# Side-chain swaps in a nanobody against 3-hydroxyacyl-[acyl-carrier-protein] dehydratase

The target was the Sphingobacterium 3-hydroxyacyl-[acyl-carrier-protein] dehydratase: MVLADFYTIHNSQVREDGKYLMEIGIHPDHPIFNGHFPGRPVTPGVCMLQIIKNITEDLLRTKLRMRSAKNIRFYAIIDPSVHSMLTLELAVQETETIQIKANCSFDDTLALKMELNFCRTYPVV

The starting nanobody, numbered sequentially rather than by an antibody scheme, was: QVQLQESGGGLVQAGGSLRLSCAVSGITVEDAFMYWYRQAPGKQRELVAIIIPDDVTLYADSAKGRFTISRDNTKNTVYLQMDNLKPEDTAVYYCNALSDSGNYWGQGTQVTVSS

Backbone model:
């Protein structure tokens, strides 16, 4: 699952505290939103796992395998038809593995927090 | 066309076990976010478990320690092993696939846990 057509990165920067800030536009017309699931929240929560993986691979210029996703907290529904612009804040810590602490927000509302752990695989050849 | 077919539901006594299966065609389960949801009568459909392409699993609090999601990529099939079943686990269980091509649902399989 690549999700290349699901989102656009409009801006990225590194803060003075070393955290990465990304402005991400979600494409509300993506086929993922065409489901017939009554009562499913309109939230890209699990899509955010893939987006963060993709961004981290780009930041570190390497392929990654996700090892765990922990402490996932949903604070608000992300509805891309109402709020299509998200702010993603990533704290990256590299040891033997790569630990990511991620916050996702819109209009200063925190929507999602999670902690991801990755390991490196092989470089793209 | 994508199809998801659940099976393995039935009637079981409290404390018992069931294994649900979701046979998938039209997409590759290895490349998709695969979910189990459940819906009890009169309640909203709720998440039970997720398995992602990297084989990381996530569980709702109600399922942790009792349920195990898994997949067999050679059979293109996802499973939900349910142990220590309780009457509150009674619901229709749905398989769901989220892929680059779309969001797909099975028809559901009934699980009934008697006391």
């Amino acid at each position: 699952m690549v999700l290349a057509d699901f989102y656009t990165i409009h801006n990225s920067q590194v803060r003075e505290d070393g955290k990465y800030l990304m402005e991400i536009g979600i494409h509300p017309d993506h086929p993922i939103f065409n489901g017939h699931f009554p009562g499913r929240p309109v939230t890209p929560g699990v899509c955010m796992l893939q987006i963060i993986k993709n961004i981290t691979e780009d930041l570190l210029r390497t392929k990654l395998r996700m090892r765990s996703a922990k402490n996932i907290r949903f604070y608000a529904i992300i509805d891309p038809s109402v709020h299509s612009m998200l702010t993603l804040e990533l704290a990256v810590q590299e040891t033997e593995t790569i630990q990511i602490k991620a916050n996702c927000s819109f209009d200063d509302t925190l929507a999602l927090k999670m902690e991801l752990n990755f390991c490196r695989t092989y470089p793209v050849v | 066309q994508v199809q998801l077919q659940e099976s393995g539901g039935g009637l079981v006594q409290a404390g018992g076990s069931l294994r649900l299966s979701c046979a998938v065609s039209g997409i590759t389960v290895e490349d998709a976010f695969m979910y189990w949801y459940r819906q009890a009568p009169g309640k909203q459909r709720e998440l039970v478990a997720i398995i992602i392409p990297d084989d990381v699993t996530l569980y709702a609090d109600s399922a942790k320690g009792r349920f195990t999601i898994s997949r067999d990529n050679t059979k293109n099939t996802v499973y939900l092993q349910m142990d220590n079943l309780k009457p509150e686990d009674t619901a229709v269980y749905y398989c769901n696939a989220l892929s680059d091509s779309g969001n797909y649902w099975g028809q559901g399989t009934q699980v009934t846990v008697s006391s």

Every structure, and every verdict on whether a swap strengthened, weakened or preserved binding, was computed rather than measured.

## Y35I/N103S

The Y35I/N103S mutant was predicted to bind far more tightly than the starting nanobody, and became the working design. In CDR1, I35 gave up the tyrosine's contact with target V46, while binder L98 gained target M1, P44 and V46. Removing the ring may have let that leucine settle in. In CDR3, S103 lay against target I32 and G35, as asparagine had. This mutant alone could not divide the credit.

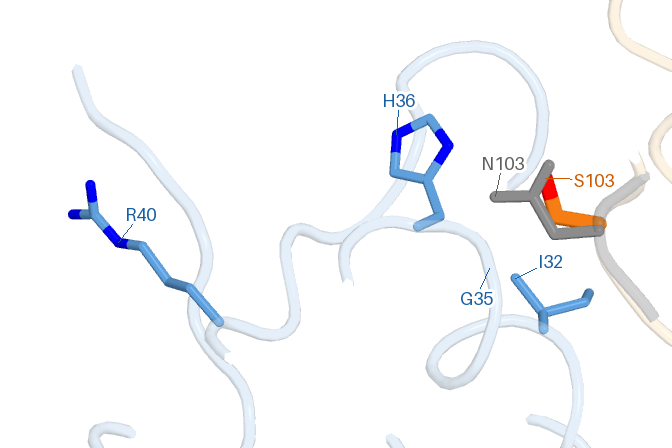
N103S, with the old side chain gray, the new one orange, and target I32, G35, H36 and R40 blue. Here and below, any dashes link polar atoms that lie close in one sampled model; some don't hold up in repeat predictions, and the text doesn't count them.

## F33L/I52Y/L98R

For F33L/I52Y/L98R, expected binding was far weaker than the working design's. Binder F33 had rested on target M1, V46 and Q50, binder I52 on target M66, and binder L98 on a largely nonpolar target patch including I32, P44 and V46. Burying arginine there would plausibly be costly, but the mutant could not be placed reliably, so its contacts were unknown.

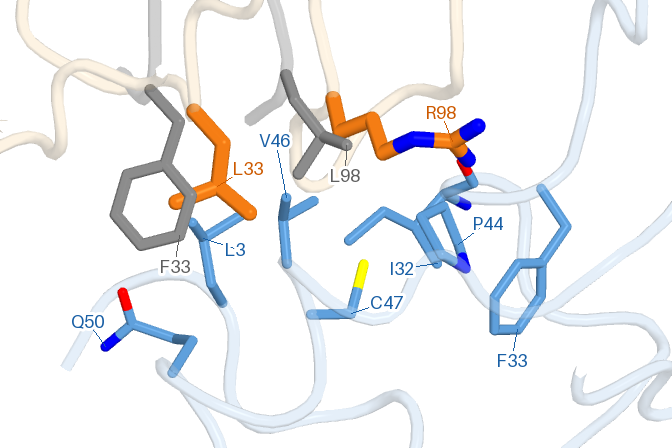
L98R and F33L, with target I32, P44, V46, C47 and Q50.

## V56L

The computation for V56L gave tighter binding, and the swap was carried forward. In CDR2, valine had touched target M66 and R67, and leucine extended that contact to S68. Its longer reach apparently outweighed the packing lost between binder D54 and target M66, and between binder L58 and target I72.

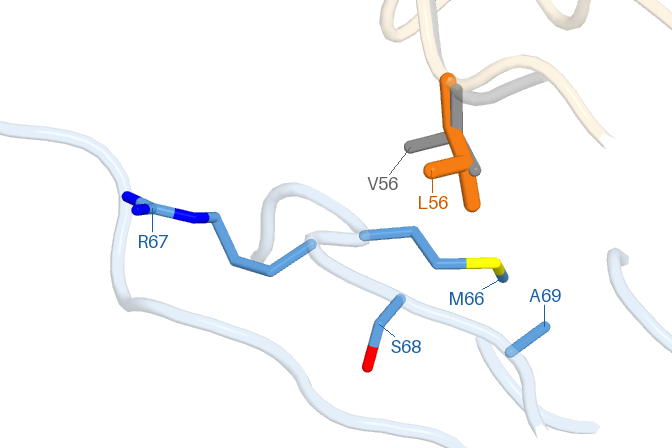
V56L, with target M66, R67, S68 and A69.

## I35V/L98G

Following I35V/L98G, modelled binding was much weaker. Binder position 35 had little contact before or after, but glycine in CDR3 only grazed target I32, where leucine had covered I32, P44, V46 and C47. The binder shifted, and its D54 lost a hydrogen bond to the target M66 backbone. Stripping the nonpolar side chain from position 98 was the likelier cause, though it was not tested alone.

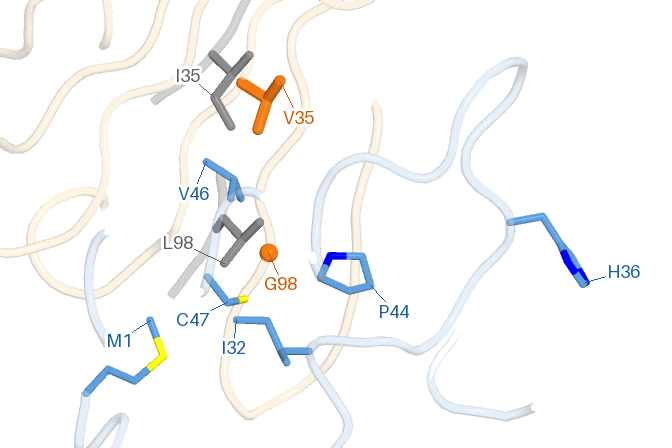
L98G and I35V, with target I32, P44, V46 and C47.

## I35Y/S101W

With I35Y/S101W made, the binder was predicted to bind worse. The restored tyrosine met target V46 again, while tryptophan in CDR3 merely brushed target P31, as serine had. Binder D54 regained packing on target M66, and binder L58 left target A69. These mixed changes did not clearly explain the loss.

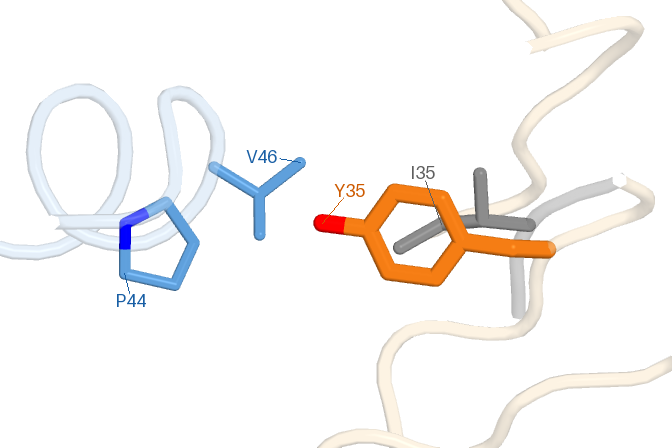
I35Y, with target P44 and V46.

## N96T/L98M/S99D

The CDR3 mutant N96T/L98M/S99D bound more tightly in the prediction and became the working design. T96, like the asparagine before it, made no lasting contact. M98 kept target P44 and exchanged I32, V46 and C47 for H36, while D99 settled against target M1. New hydrogen bonds joined binder Y37 to target H36, and binder S103 to the target backbone at I32 and G35. Together, the swaps may have seated the loop better.

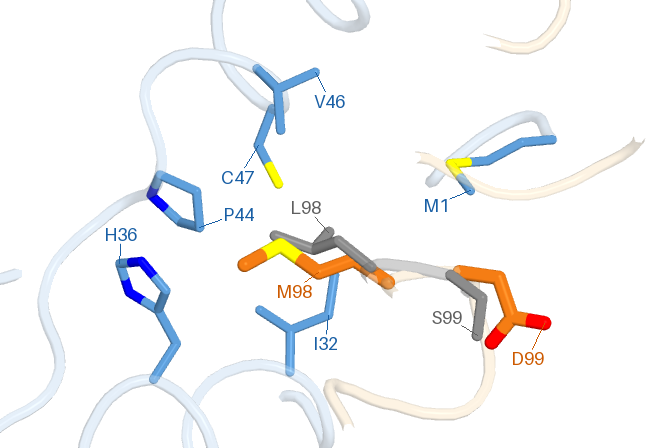
L98M and S99D, with target M1, I32, H36 and P44.

## S103D

For S103D, binding was expected to fall far below the working design's. Serine had hydrogen-bonded to the target backbone at I32, G35 and H36. Aspartate still touched target I32 and bonded to H36, but the backbone bonds were gone. A carboxylate cannot donate a hydrogen bond as a hydroxyl can, which probably made it a poor partner for this loop.

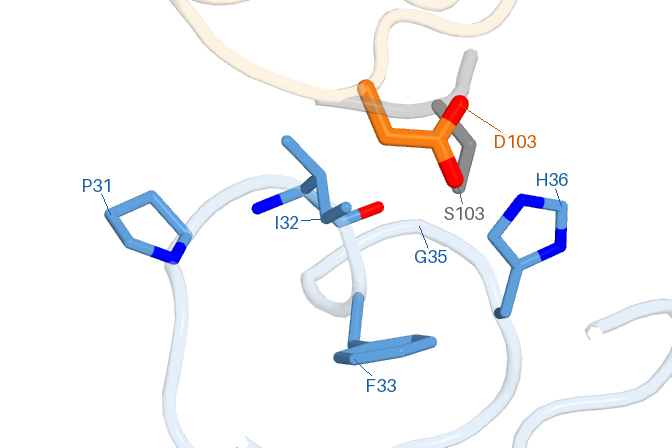
S103D, with target I32, G35 and H36.

## D100V

Computed binding for D100V was far weaker. This CDR3 aspartate had hydrogen-bonded to the backbone of target L3, whereas valine only skimmed target L3, H30 and P31. A nonpolar side chain cannot make such a bond, so the swap likely removed an anchor near the target's N-terminus.

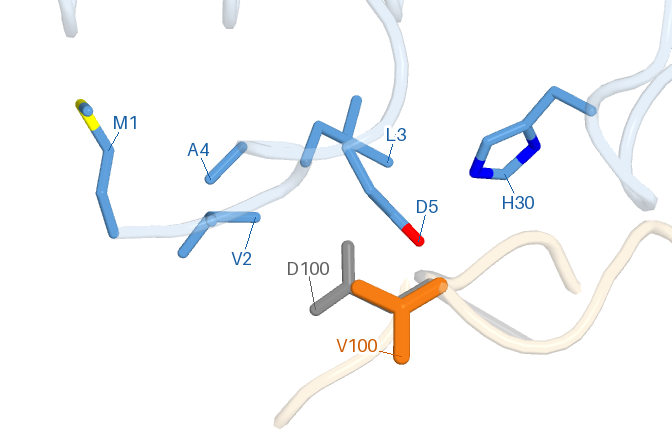
D100V, with target V2, L3, A4 and H30.

## S103N

Following S103N, the binder was predicted to hold the target much more weakly. Asparagine stayed against target I32 and G35 but lost serine's backbone hydrogen bonds, and binder M98 moved off target H36. This reversion isolated the value of S103 in the working design. Asparagine can also donate hydrogen bonds, so serine's small size probably mattered too.

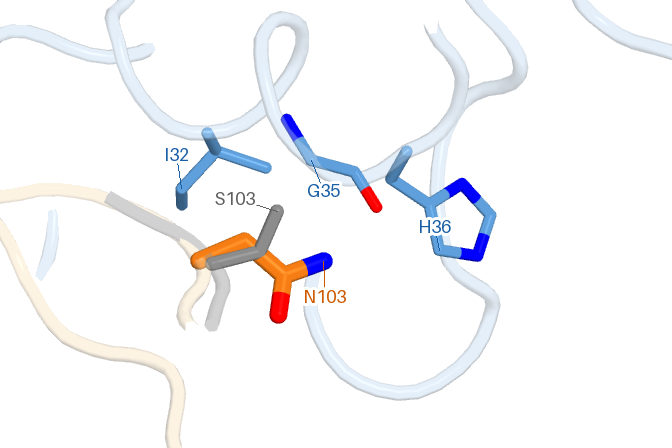
S103N, with target I32, G35 and H36.

## F33Q/D54I/G102Y

Once F33Q/D54I/G102Y was made, predicted binding was far worse, and no dependable pose emerged. The swaps removed the binder's F33 ring and the D54 charge that had paired with target K53, and added bulk where G102 had sat near target P31 and I32. Any of these could have contributed.

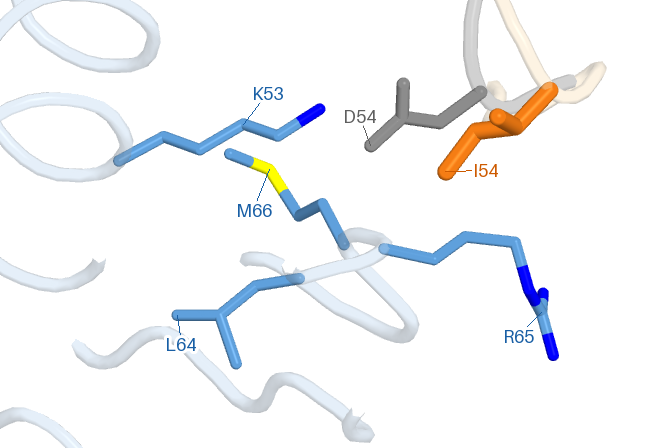
D54I laid onto the earlier design's pose, with target K53, R65 and M66.

## P53V/L58Y

The CDR2 mutant P53V/L58Y was modelled as binding far less tightly, in a different pose. V53 came only into glancing contact with target K53. Binder L58 had lain on target A69, whereas Y58 met target V46 and hydrogen-bonded to H36. These contacts belonged to another arrangement, so they could not be read as additions to the old interface. Either the lost proline rigidity or the larger ring might have been responsible.

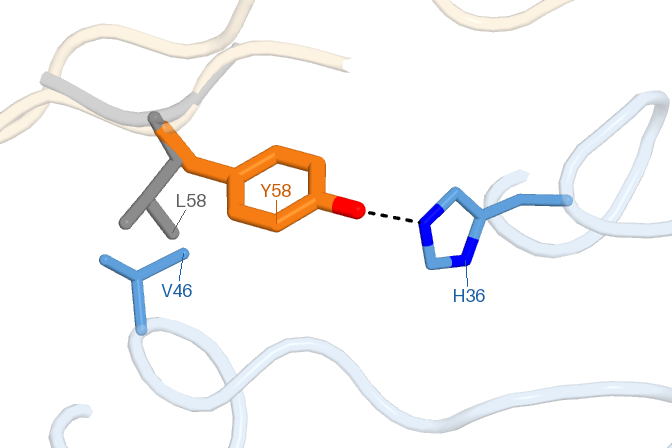
L58Y with target H36 and V46, the old binder laid onto the new pose.

## I35Y/D99A/S103N

For I35Y/D99A/S103N, the expectation was much weaker binding. The pose shifted, Y35 hardly reached target V46, A99 let go of target M1, and N103 lacked serine's backbone bonds. Since S103N alone had been very damaging, the result said little about the other swaps.

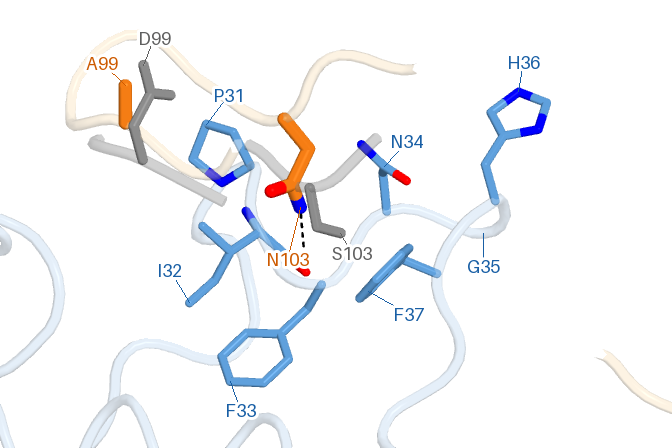
S103N and D99A, with target P31, I32, G35 and H36.

## I52V/S103L

The computation for I52V/S103L gave weaker binding. The shorter V52 no longer reached target M66. L103 lay against target I32 and H36 but had no hydroxyl to bond with their backbone. Both losses were plausible causes, and new packing by binder F33 and M98 apparently did not compensate.

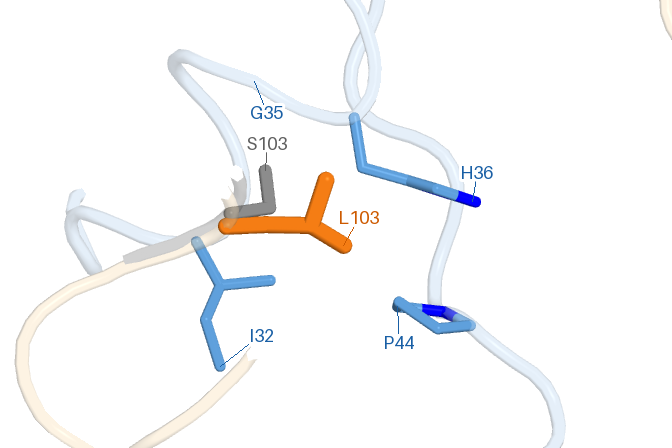
S103L, with target I32, G35, H36 and P44.

## D54N

Following D54N, predicted binding dropped sharply. The CDR2 aspartate had formed a salt bridge with target K53, packed against R65 and M66, and hydrogen-bonded to the M66 backbone. Asparagine kept only a faint touch on target R65, and binder I52 also lost target M66. Because the two side chains are nearly the same size, the result pointed to the negative charge.

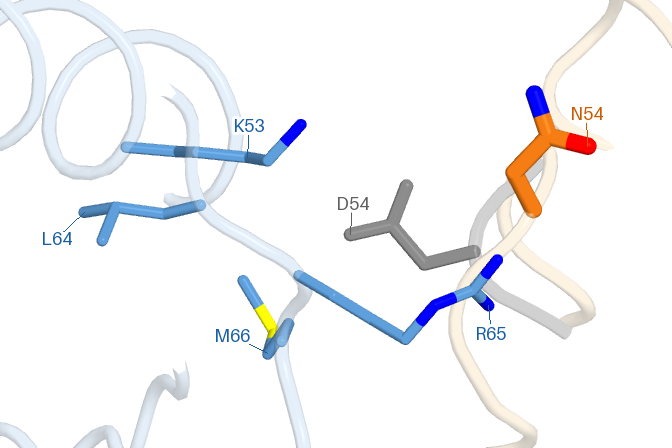
D54N, with target K53, L64, R65 and M66.

## A32I/I50W/I52F

With A32I/I50W/I52F in place, the binder was expected to bind far worse. Its I32 made no stable contact, but W50 and F52 spread over target V46 and L49, also touching G45 and M66 respectively. Meanwhile, binder D54 lost its salt bridge to target K53. The larger rings may have gained packing at the cost of that more valuable interaction.

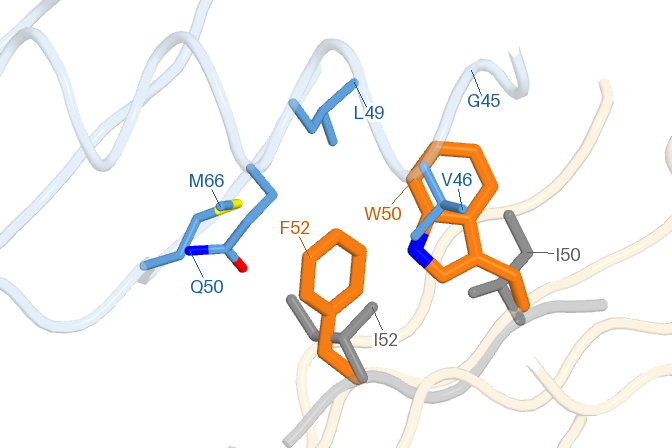
I52F and I50W, with target G45, V46, L49 and M66.

## L56I/L58R/D99I

The L56I/L58R/D99I mutant was predicted to bind much less tightly. I56 kept target M66 but lost R67 and S68, R58 met target I72 instead of A69, and I99 left target M1. The whole binder shifted, so no single swap could be blamed.

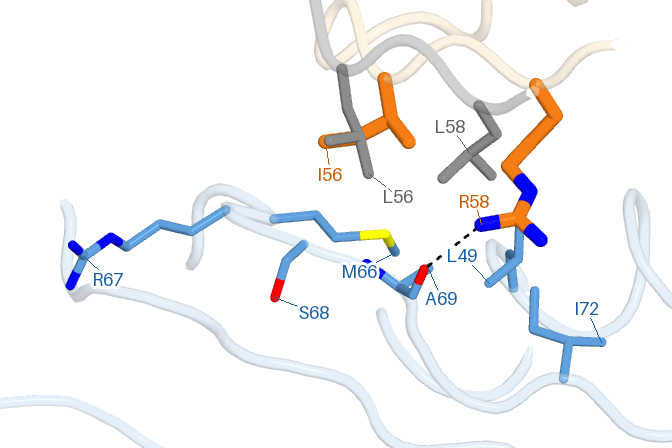
L56I and L58R, with target M66, R67, S68, A69 and I72.

## M98I

For M98I, expected binding was about on par with the working design, which kept methionine. Isoleucine held on to target P44 and traded H36 for I32. The position seemed to accept different nonpolar shapes of similar size.

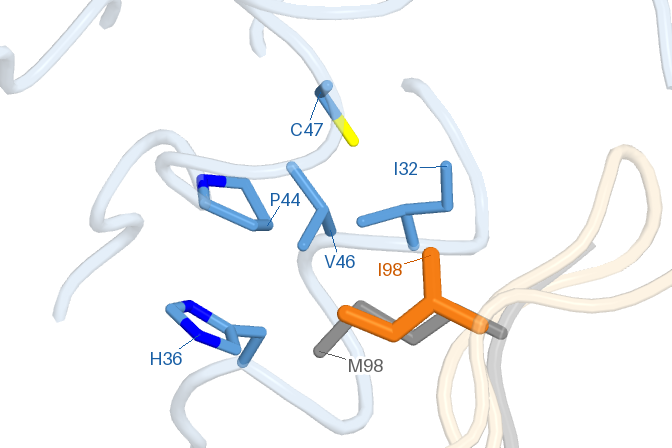
M98I, with target I32, H36 and P44.

## D31N

Computed binding for D31N was essentially unaltered, and the swap was not kept. This CDR1 aspartate had only grazed target M1, and asparagine made no steady contact, suggesting that the charge mattered little here. The hydrogen bond from binder Y37 to target H36 also disappeared without evident cost.

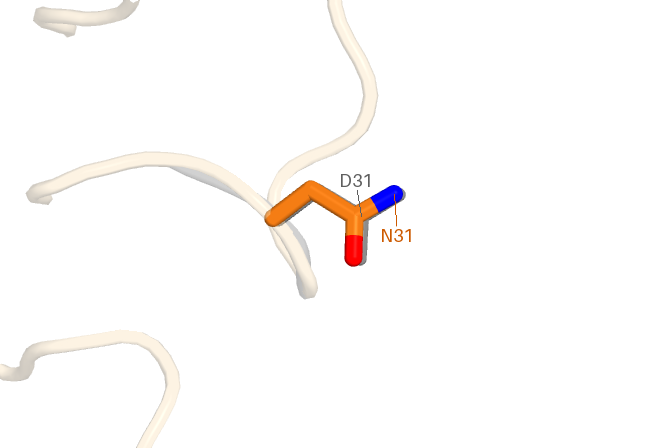
D31N, with no target residue near enough to be drawn.

## D100N/G102A

Following D100N/G102A, the binder was modelled as binding more weakly. N100 hydrogen-bonded to the target backbone at V2 and L3, and through its own backbone to target H30, while A102 rested on target P31. However, binder S103 lost its bond to the target H36 backbone. That loss, the missing charge or the reduced loop flexibility may have outweighed the new contacts.

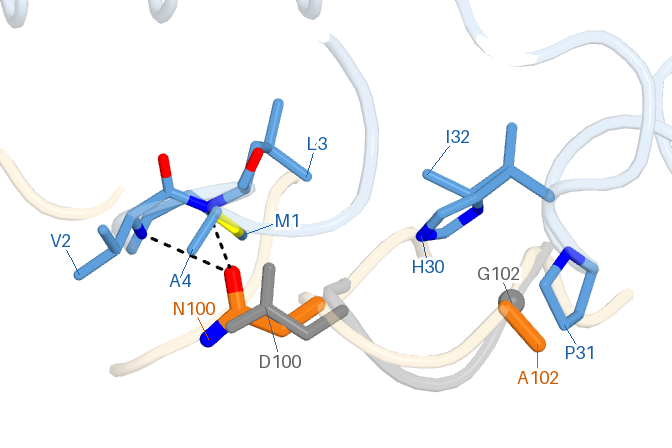
D100N and G102A, with target V2, L3, H30 and P31.

## The final design: Y35I/V56L/N96T/L98M/S99D/N103S

The best design combined Y35I/N103S, V56L and N96T/L98M/S99D. It had a confidently modelled interface and was predicted to bind far more tightly than the start.

Its sequence was: QVQLQESGGGLVQAGGSLRLSCAVSGITVEDAFMIWYRQAPGKQRELVAIIIPDDLTLYADSAKGRFTISRDNTKNTVYLQMDNLKPEDTAVYYCTAMDDSGSYWGQGTQVTVSS

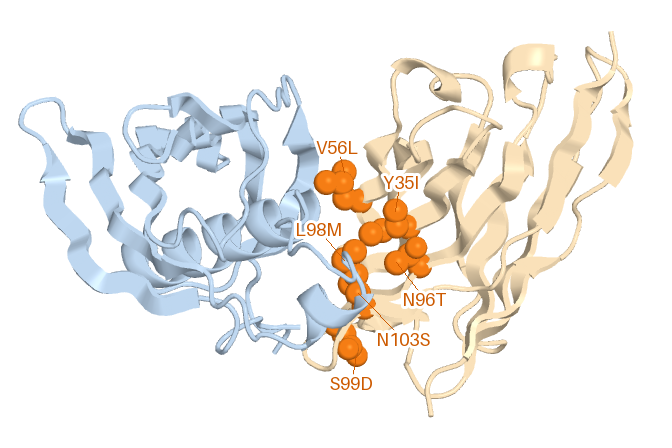
The final complex, with the target pale blue, the binder pale orange, and side chains that differ from the start as orange spheres.

## What this target wanted from a binder

The predictions most clearly favored three polar binder residues: aspartate at 54 for target K53 and the M66 backbone, aspartate at 100 for the target L3 backbone, and a small hydroxyl, serine, at 103 for the target backbone at I32, G35 and H36. Every single swap at these positions was very costly, even the conservative D54N.

Around them, the predictions favored nonpolar packing. Binder F33 and I50 lay on target V46, binder I52 and L58 on target M66 and A69 respectively, and framework W105 on target G35 and F37. Leucine served better than valine at binder position 56, along the target's M66–S68 strand, and either methionine or isoleucine suited position 98, against target P44.

Mutants with tyrosine at binder position 35, aromatic rings at 50, 52 or 58, or glycine or arginine at 98 were disfavored, although these were tried only alongside other swaps. Added contacts did not improve predicted binding when they came at the expense of the D54 salt bridge or the backbone bonds of S103.